# Reading a minibinder's interface with AbiEi

A tryptophan sits partway along a largely hydrophobic strand of the target, a bacterial AbiEi antitoxin C-terminal domain-containing protein. That strand and a neighboring surface of helices and loops formed the site for an 84-residue minibinder. All structures and binding effects here were computed, so they are plausible guesses rather than measurements.

Target sequence: MVRFLWCILKVSSPALTMLDLVKYESSVGYLERSAKVIYELAEVVEVDELEPLFPLFSTRALQRLEYILEKVVQESRLHPAVFSFLKDHTLKYIPLISNYDGIVIERDDKWKIDVNEEMQIEV

Starting binder: RRLLSRRRQPMLVRLQINGVPYLMLLIIDEDGNYEYTLHRVDEETDEAVPVTISKEVADKIVEAVRKVMGEDSGAEVKLPIEVQ

The predicted pose of the binder on its target:
Amino acid sequence: MVRFLWCILKVSSPALTMLDLVKYESSVGYLERSAKVIYELAEVVEVDELEPLFPLFSTRALQRLEYILEKVVQESRLHPAVFSFLKDHTLKYIPLISNYDGIVIERDDKWKIDVNEEMQIEV
Amino acid sequence: RRLLSRRRQPMLVRLQINGVPYLMLLIIDEDGNYEYTLHRVDEETDEAVPVTISKEVADKIVEAVRKVMGEDSGAEVKLPIEVQ
């Protein structure tokens, strides 16, 4: 038997996509793939599109985004805004990849990230 | 040094199929080829579980996405889904 289901779809803006990728990192797209997508989005995302979204996301998501933008993508336009937002928040150490019990390779004290998998993107 | 790569349009598509929320990470290249991941999301817990759909259903979703990329919002589309 075949039936039809109604699908309502909405395409997220580049800025919202960037944040959703780190919000759902443990489950959705494997953070390495997400980091490559974030790299590509960083070329088109403007700070004034990204900043208004920060309050809608958890501190953990923003910690991951800042780490990825600064250390993995190595872009210079967007991560200072994430940093400025986070300065007023109490941060706790979190694993870079949730639900992954790999060995912590290093600890990033600036952003309170336990790096439990090495990430690199091709440039 | 100049790096030449194919332009890609990575996007996150929020879906509700029969009222159930899903999240699709979709990448479309300039030739029209695409790749994606799809997850059913629990908005209360922010958990997401990977799901599989047929190529026919994926093609319909991507076709609808292409139509709305030049417009503001979303689309409604009928998906031919095998129930049993």
């Amino acid at each position: 038997m075949v039936r039809f289901l109604w699908c309502i779809l909405k395409v997220s803006s580049p800025a919202l996509t960037m944040l959703d990728l780190v919000k759902y990192e443990s489950s959705v797209g494997y953070l390495e793939r997400s980091a490559k997508v974030i790299y590509e989005l960083a070329e088109v995302v403007e700070v004034d599109e990204l900043e208004p979204l920060f309050p809608l996301f958890s501190t953990r998501a923003l910690q991951r985004l800042e780490y990825i933008l600064e250390k993995v993508v190595q872009e210079s336009r967007l991560h200072p805004a994430v940093f400025s937002f986070l300065k007023d928040h109490t941060l706790k150490y979190i694993p870079l990849i949730s639900n992954y019990d790999g060995i912590v390779i290093e600890r990033d004290d600036k952003w309170k990230i336990d790096v439990n998998e090495e990430m690199q993107i091709e440039v | 040094r100049r790096l030449l790569s194919r332009r890609r349009q990575p996007m996150l598509v929020r879906l509700q199929i029969n009222g159930v929320p899903y999240l699709m990470l979709l990448i479309i290249d300039e030739d029209g080829n695409y790749e994606y991941t799809l997850h059913r999301v629990d908005e209360e817990t922010d958990e997401a579980v990977p799901v599989t759909i047929s190529k026919e259903v994926a093609d319909k979703i991507v076709e609808a996405v292409r139509k709305v990329m030049g417009e503001d919002s979303g689309a409604e589309v009928k998906l031919p889904i095998e129930v049993q």

The binder's strands 1 and 5 flanked the target strand, hydrogen bonding to its backbone. Each variant was made from the parent, meaning the best design so far, and compared with it.

## Around the target's L9

V65A, in binder helix 2, moved predicted binding upward. Alanine kept valine's contact with target L9, while binder V68 reached target V11 and binder A75 lost its backbone bond to L9. Strand 5 also shifted register, pairing binder V77 with target L9 instead of C7. The smaller side chain may have let the helix settle against the target strand. V65A was carried forward.

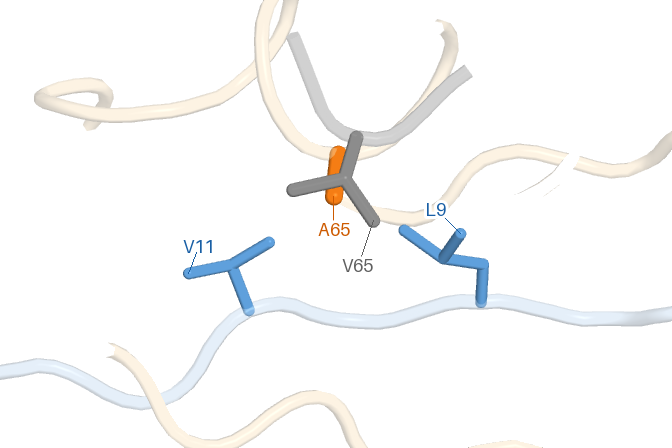
V65A beside target L9 and V11, with the old side chain gray, the new one orange and target residues blue. Only one of the repeated predictions is pictured each time, with dashes for its possible hydrogen bonds; the description keeps to bonds found in a majority of the models.

The Q16R/V77P variant was a weaker predicted binder than the parent. In strand 1, arginine preserved the backbone bond to target I8. In strand 5, proline still touched target L9 but no longer hydrogen bonded to it. Proline lacks the amide hydrogen used in strand pairing, making it the likelier cause, though neither swap was tested alone.

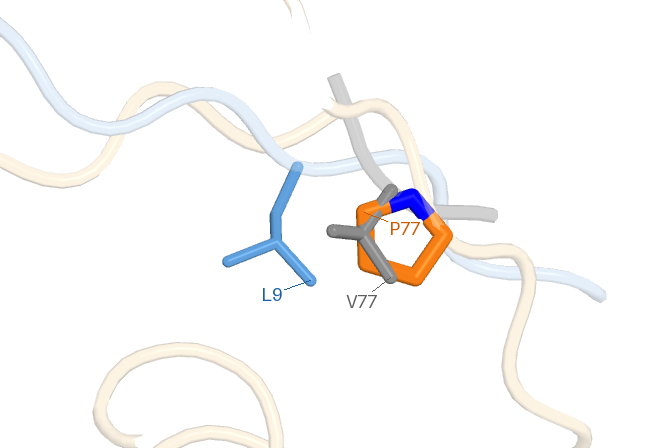
V77P beside target L9.

For G74D, the computed verdict was neutral. This binder loop position only grazed target K10 before and after, and the added negative charge formed no salt bridge with the lysine. The parent stayed, as it did after every tie.

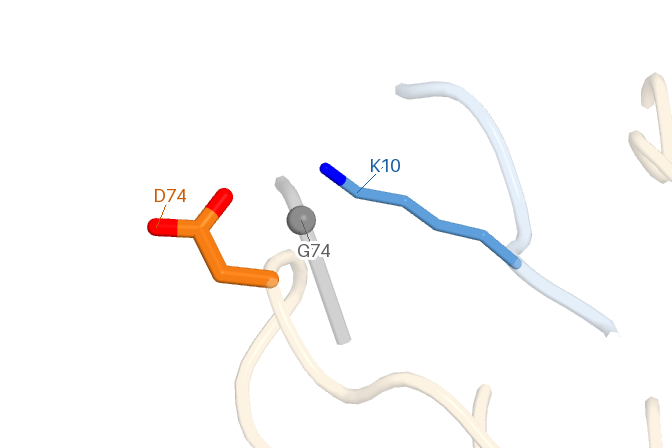
G74D near target K10.

V68I, in helix 2, had essentially no predicted effect. Valine lay against target V11, and the larger isoleucine also reached target L9. Extra hydrophobic contact evidently need not bring an advantage.

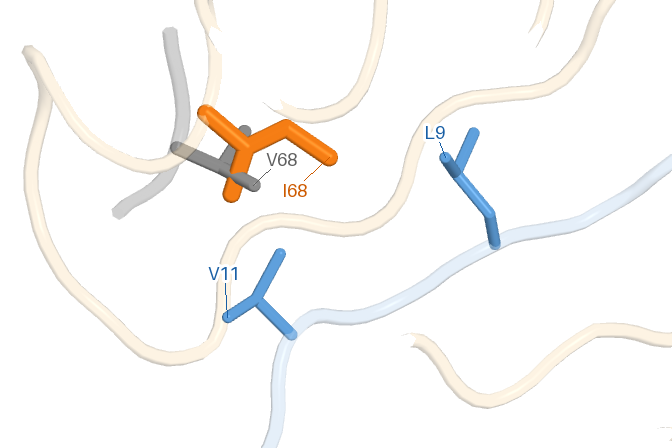
V68I with target L9 and V11.

L15F/L79H left the parent the better predicted binder. In strand 1, phenylalanine added target C7 to leucine's contact with L9. In strand 5, histidine kept the backbone bond to C7 but lost the packing against it, and binder N18 lost its backbone bond to target W6. Either crowding by phenylalanine or a polar histidine in hydrophobic surroundings could explain the result.

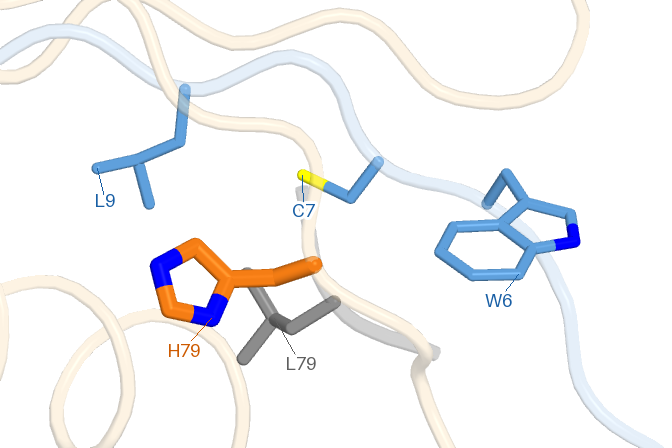
L79H with target W6, C7 and L9.

L4F/A65I sent modelled binding downward. Binder position 4, in helix 1, had no lasting target contact in either form. Isoleucine at 65 still met target L9, but binder V68 let go of target V11, the contact that had appeared with V65A. This suggests that 65 suits a small residue, although L4F may have contributed.

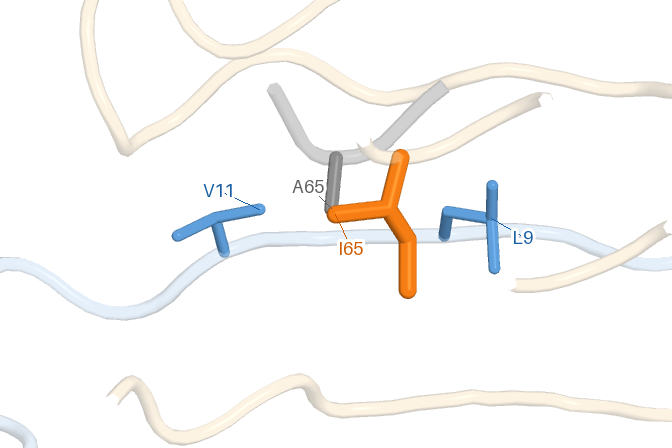
A65I with target L9 and V11.

## Along the paired strands

The R14H/P80K variant was predicted to bind more strongly than the parent. In strand 1, histidine kept the backbone bond to target K10 and traded arginine's salt bridge with target D20 for hydrogen bonds to S12 and D20. In strand 5, proline had touched target W6, whereas lysine lay along both F4 and W6. A compact polar ring may suit the first site, and a long flexible chain the aromatic rings at the second. Both swaps were kept, their contributions unseparated.

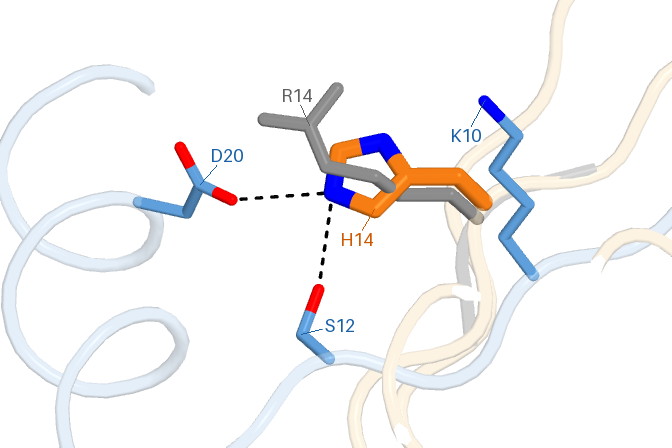
R14H with target K10, S12 and D20.

E76D/K80W drew a neutral prediction. The shorter acid in the binder loop still touched target I8, and tryptophan covered target F4 and W6 as lysine had. An aromatic partner for those rings offered no apparent benefit.

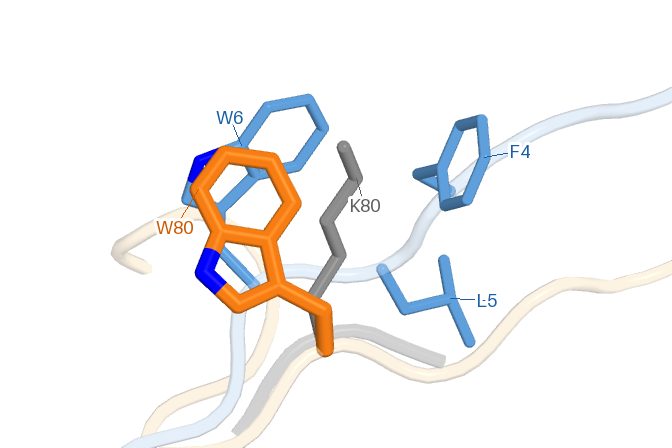
K80W with target F4, L5 and W6.

The computed effect of A75I was negligible. Alanine in this binder loop skimmed target L9 and K10, and isoleucine added only a glancing approach to V11. The position probably lay too far out to bury a larger side chain.

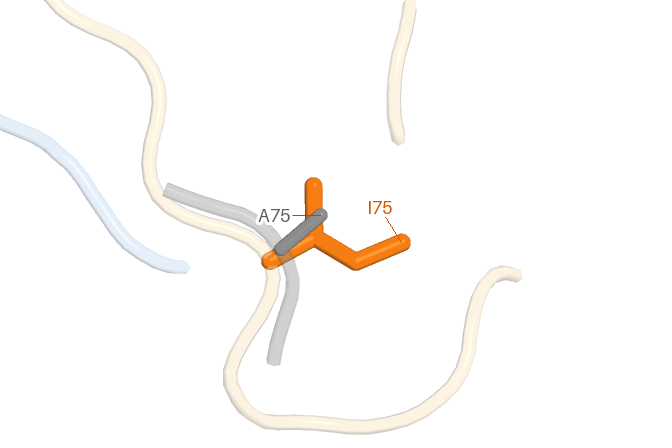
A75I, with no target residue close enough to be drawn.

L79Y matched the parent in predicted binding. Tyrosine retained strand 5's backbone bond and packing with target C7 and reached target L9, while binder V77 lost its packing there. A ring was therefore tolerated at 79, so size alone seems unlikely to explain the earlier histidine variant.

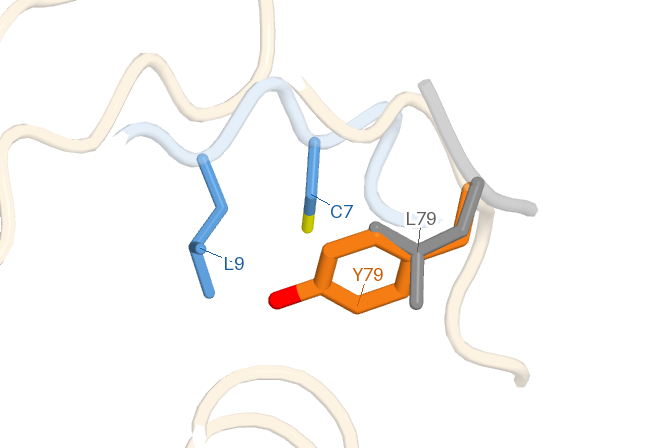
L79Y with target C7 and L9.

N18A, in the loop after strand 1, moved predicted binding in neither direction. Alanine kept the contact with target L5 and the backbone pairing with W6, but gave up asparagine's side-chain hydrogen bond to the W6 backbone. That bond was either dispensable or offset by new contacts, such as binder K78 against target W6.

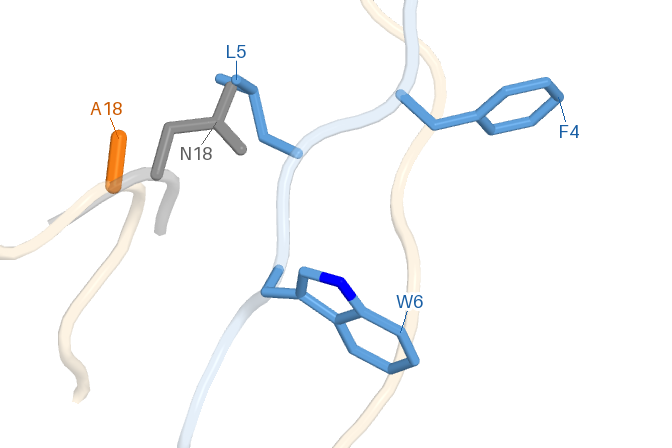
N18A with target F4, L5 and W6.

The A75E/K80P variant was a weaker binder in the prediction. Loop position 75 remained at the fringe of target L9 and K10. Restoring proline at 80 kept the contact with target W6 but lost F4, and binder N18's side chain lost its bond to the W6 backbone. Both lost contacts had arrived with R14H/P80K, which suggests, without isolating it, that removing proline had mattered.

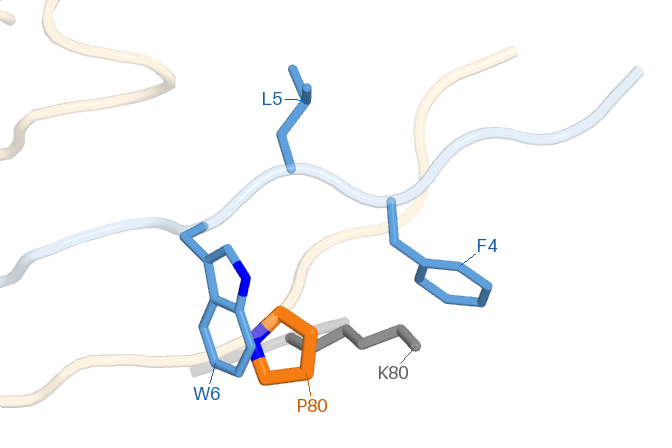
K80P with target F4, L5 and W6.

For A64S, the modelled verdict was neutral. This helix 2 position scarcely reached target L9 as either residue, so a small hydroxyl probably had little to disturb. Binder L79 gained contact with L9, to no evident benefit.

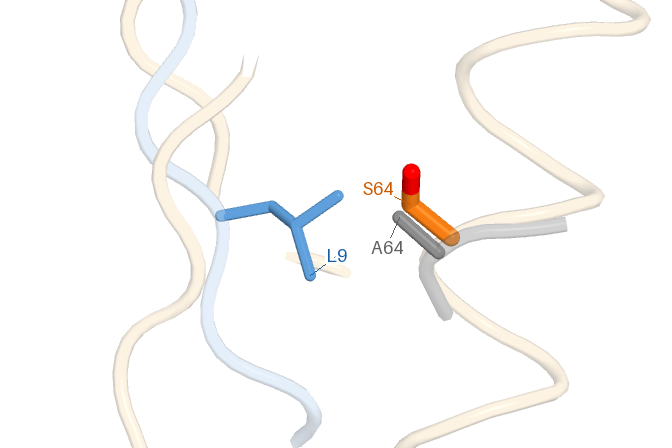
A64S near target L9.

## The strand ends and the surface around target Y24

L23M/V83D had no appreciable effect on predicted binding. In strand 2, methionine kept leucine's contact with target Y24 and added Y30. At the end of strand 5, aspartate preserved valine's contacts with target R3 and L5 and added a salt bridge to R3. Such charge pairs often yield little, because both partners must shed water to meet.

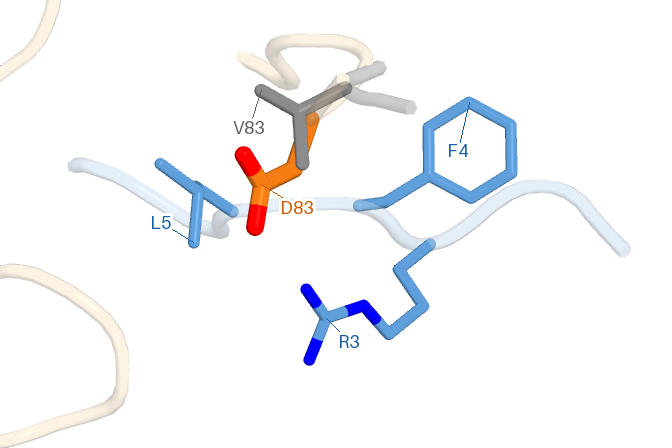
V83D with target R3, F4 and L5.

With L25M/V83W, the parent remained the better predicted binder. Leucine in strand 2 had rested against target R33 and V37, whereas methionine only brushed L21 and V37. Tryptophan at 83 added target F4 to R3 and L5, but binder I17 and I81 both lost contact with target C7. Looser packing on the helical surface, disruption by the bulky ring, or both may have been responsible.

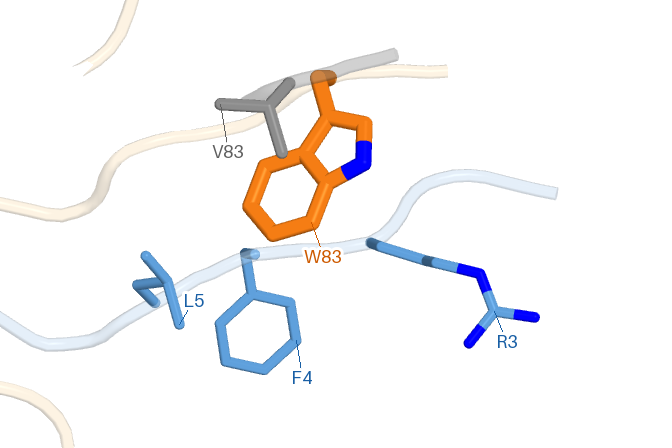
V83W with target R3, F4 and L5.

R2Q/I17L left computed binding level. Binder position 2, in the terminal loop, made no persistent target contact either way. In strand 1, leucine kept isoleucine's contact with target C7 but lost L5, suggesting some latitude in hydrophobic shape at 17.

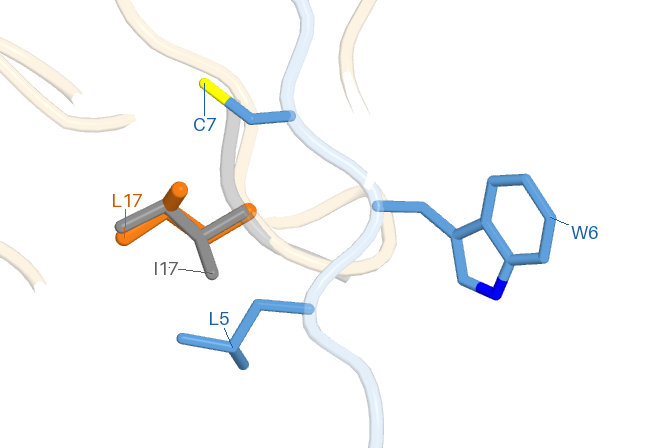
I17L with target L5, W6 and C7.

The A48I/A75E variant was a far stronger predicted binder than the parent. In strand 4, alanine had hardly reached target S26. Isoleucine nestled against target Y24, S26 and Y30 and formed a backbone bond with E25. Binder D46 also paired with the E25 backbone, and binder E47 packed against that residue. Isoleucine is hydrophobic and favors extended strands, so it plausibly anchored this edge against the tyrosines. Position 75 still only skirted target L9 and K10, making A48I the likelier source of the gain, though it was never tested alone. Both swaps were kept.

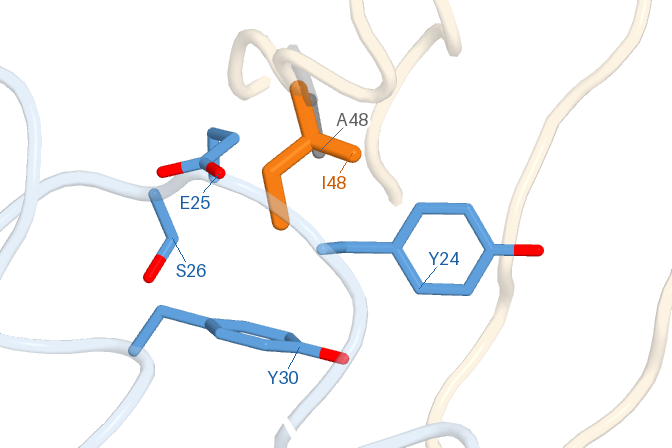
A48I with target Y24, E25, S26 and Y30.

## The whole interface

The best design carried R14H/A48I/V65A/A75E/P80K. It was predicted to bind far better than the starting design, with a confidently modelled interface.

Final binder: RRLLSRRRQPMLVHLQINGVPYLMLLIIDEDGNYEYTLHRVDEETDEIVPVTISKEVADKIVEAARKVMGEDSGEEVKLKIEVQ

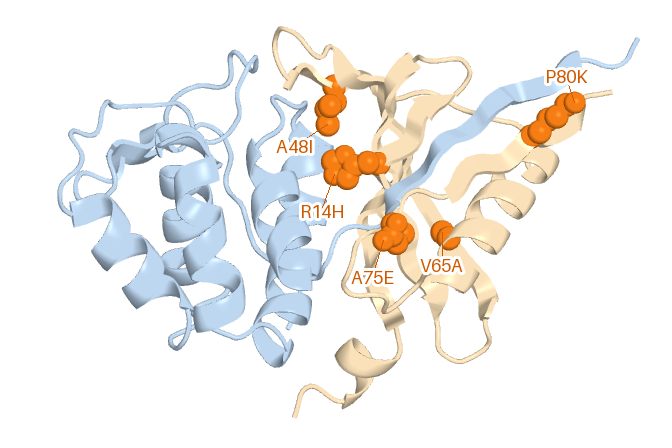
The final complex, with the target pale blue, the binder pale orange and side chains that differ from the start as orange spheres.

The predictions favored a binder that paired with both edges of the target strand, through binder positions 12, 14, 16 and 18 on one side and 77, 79, 81 and 83 on the other, with hydrophobic side chains covering target L5, C7 and L9. They favored a small residue at binder position 65, the only gain traced to a single swap. Paired swaps supported histidine at 14 for target S12 and D20, lysine or tryptophan at 80 across target F4 and W6, and especially a branched hydrophobic residue at 48 against target Y24 and Y30.

The predicted losses, all from paired swaps, argued against proline at binder positions 77 and 80 and against bulk at 65. They also cautioned against loosening the packing around target C7 or between binder L25 and the target's helical surface. Added charge or bulk at the fringe of the site brought little expected benefit on its own.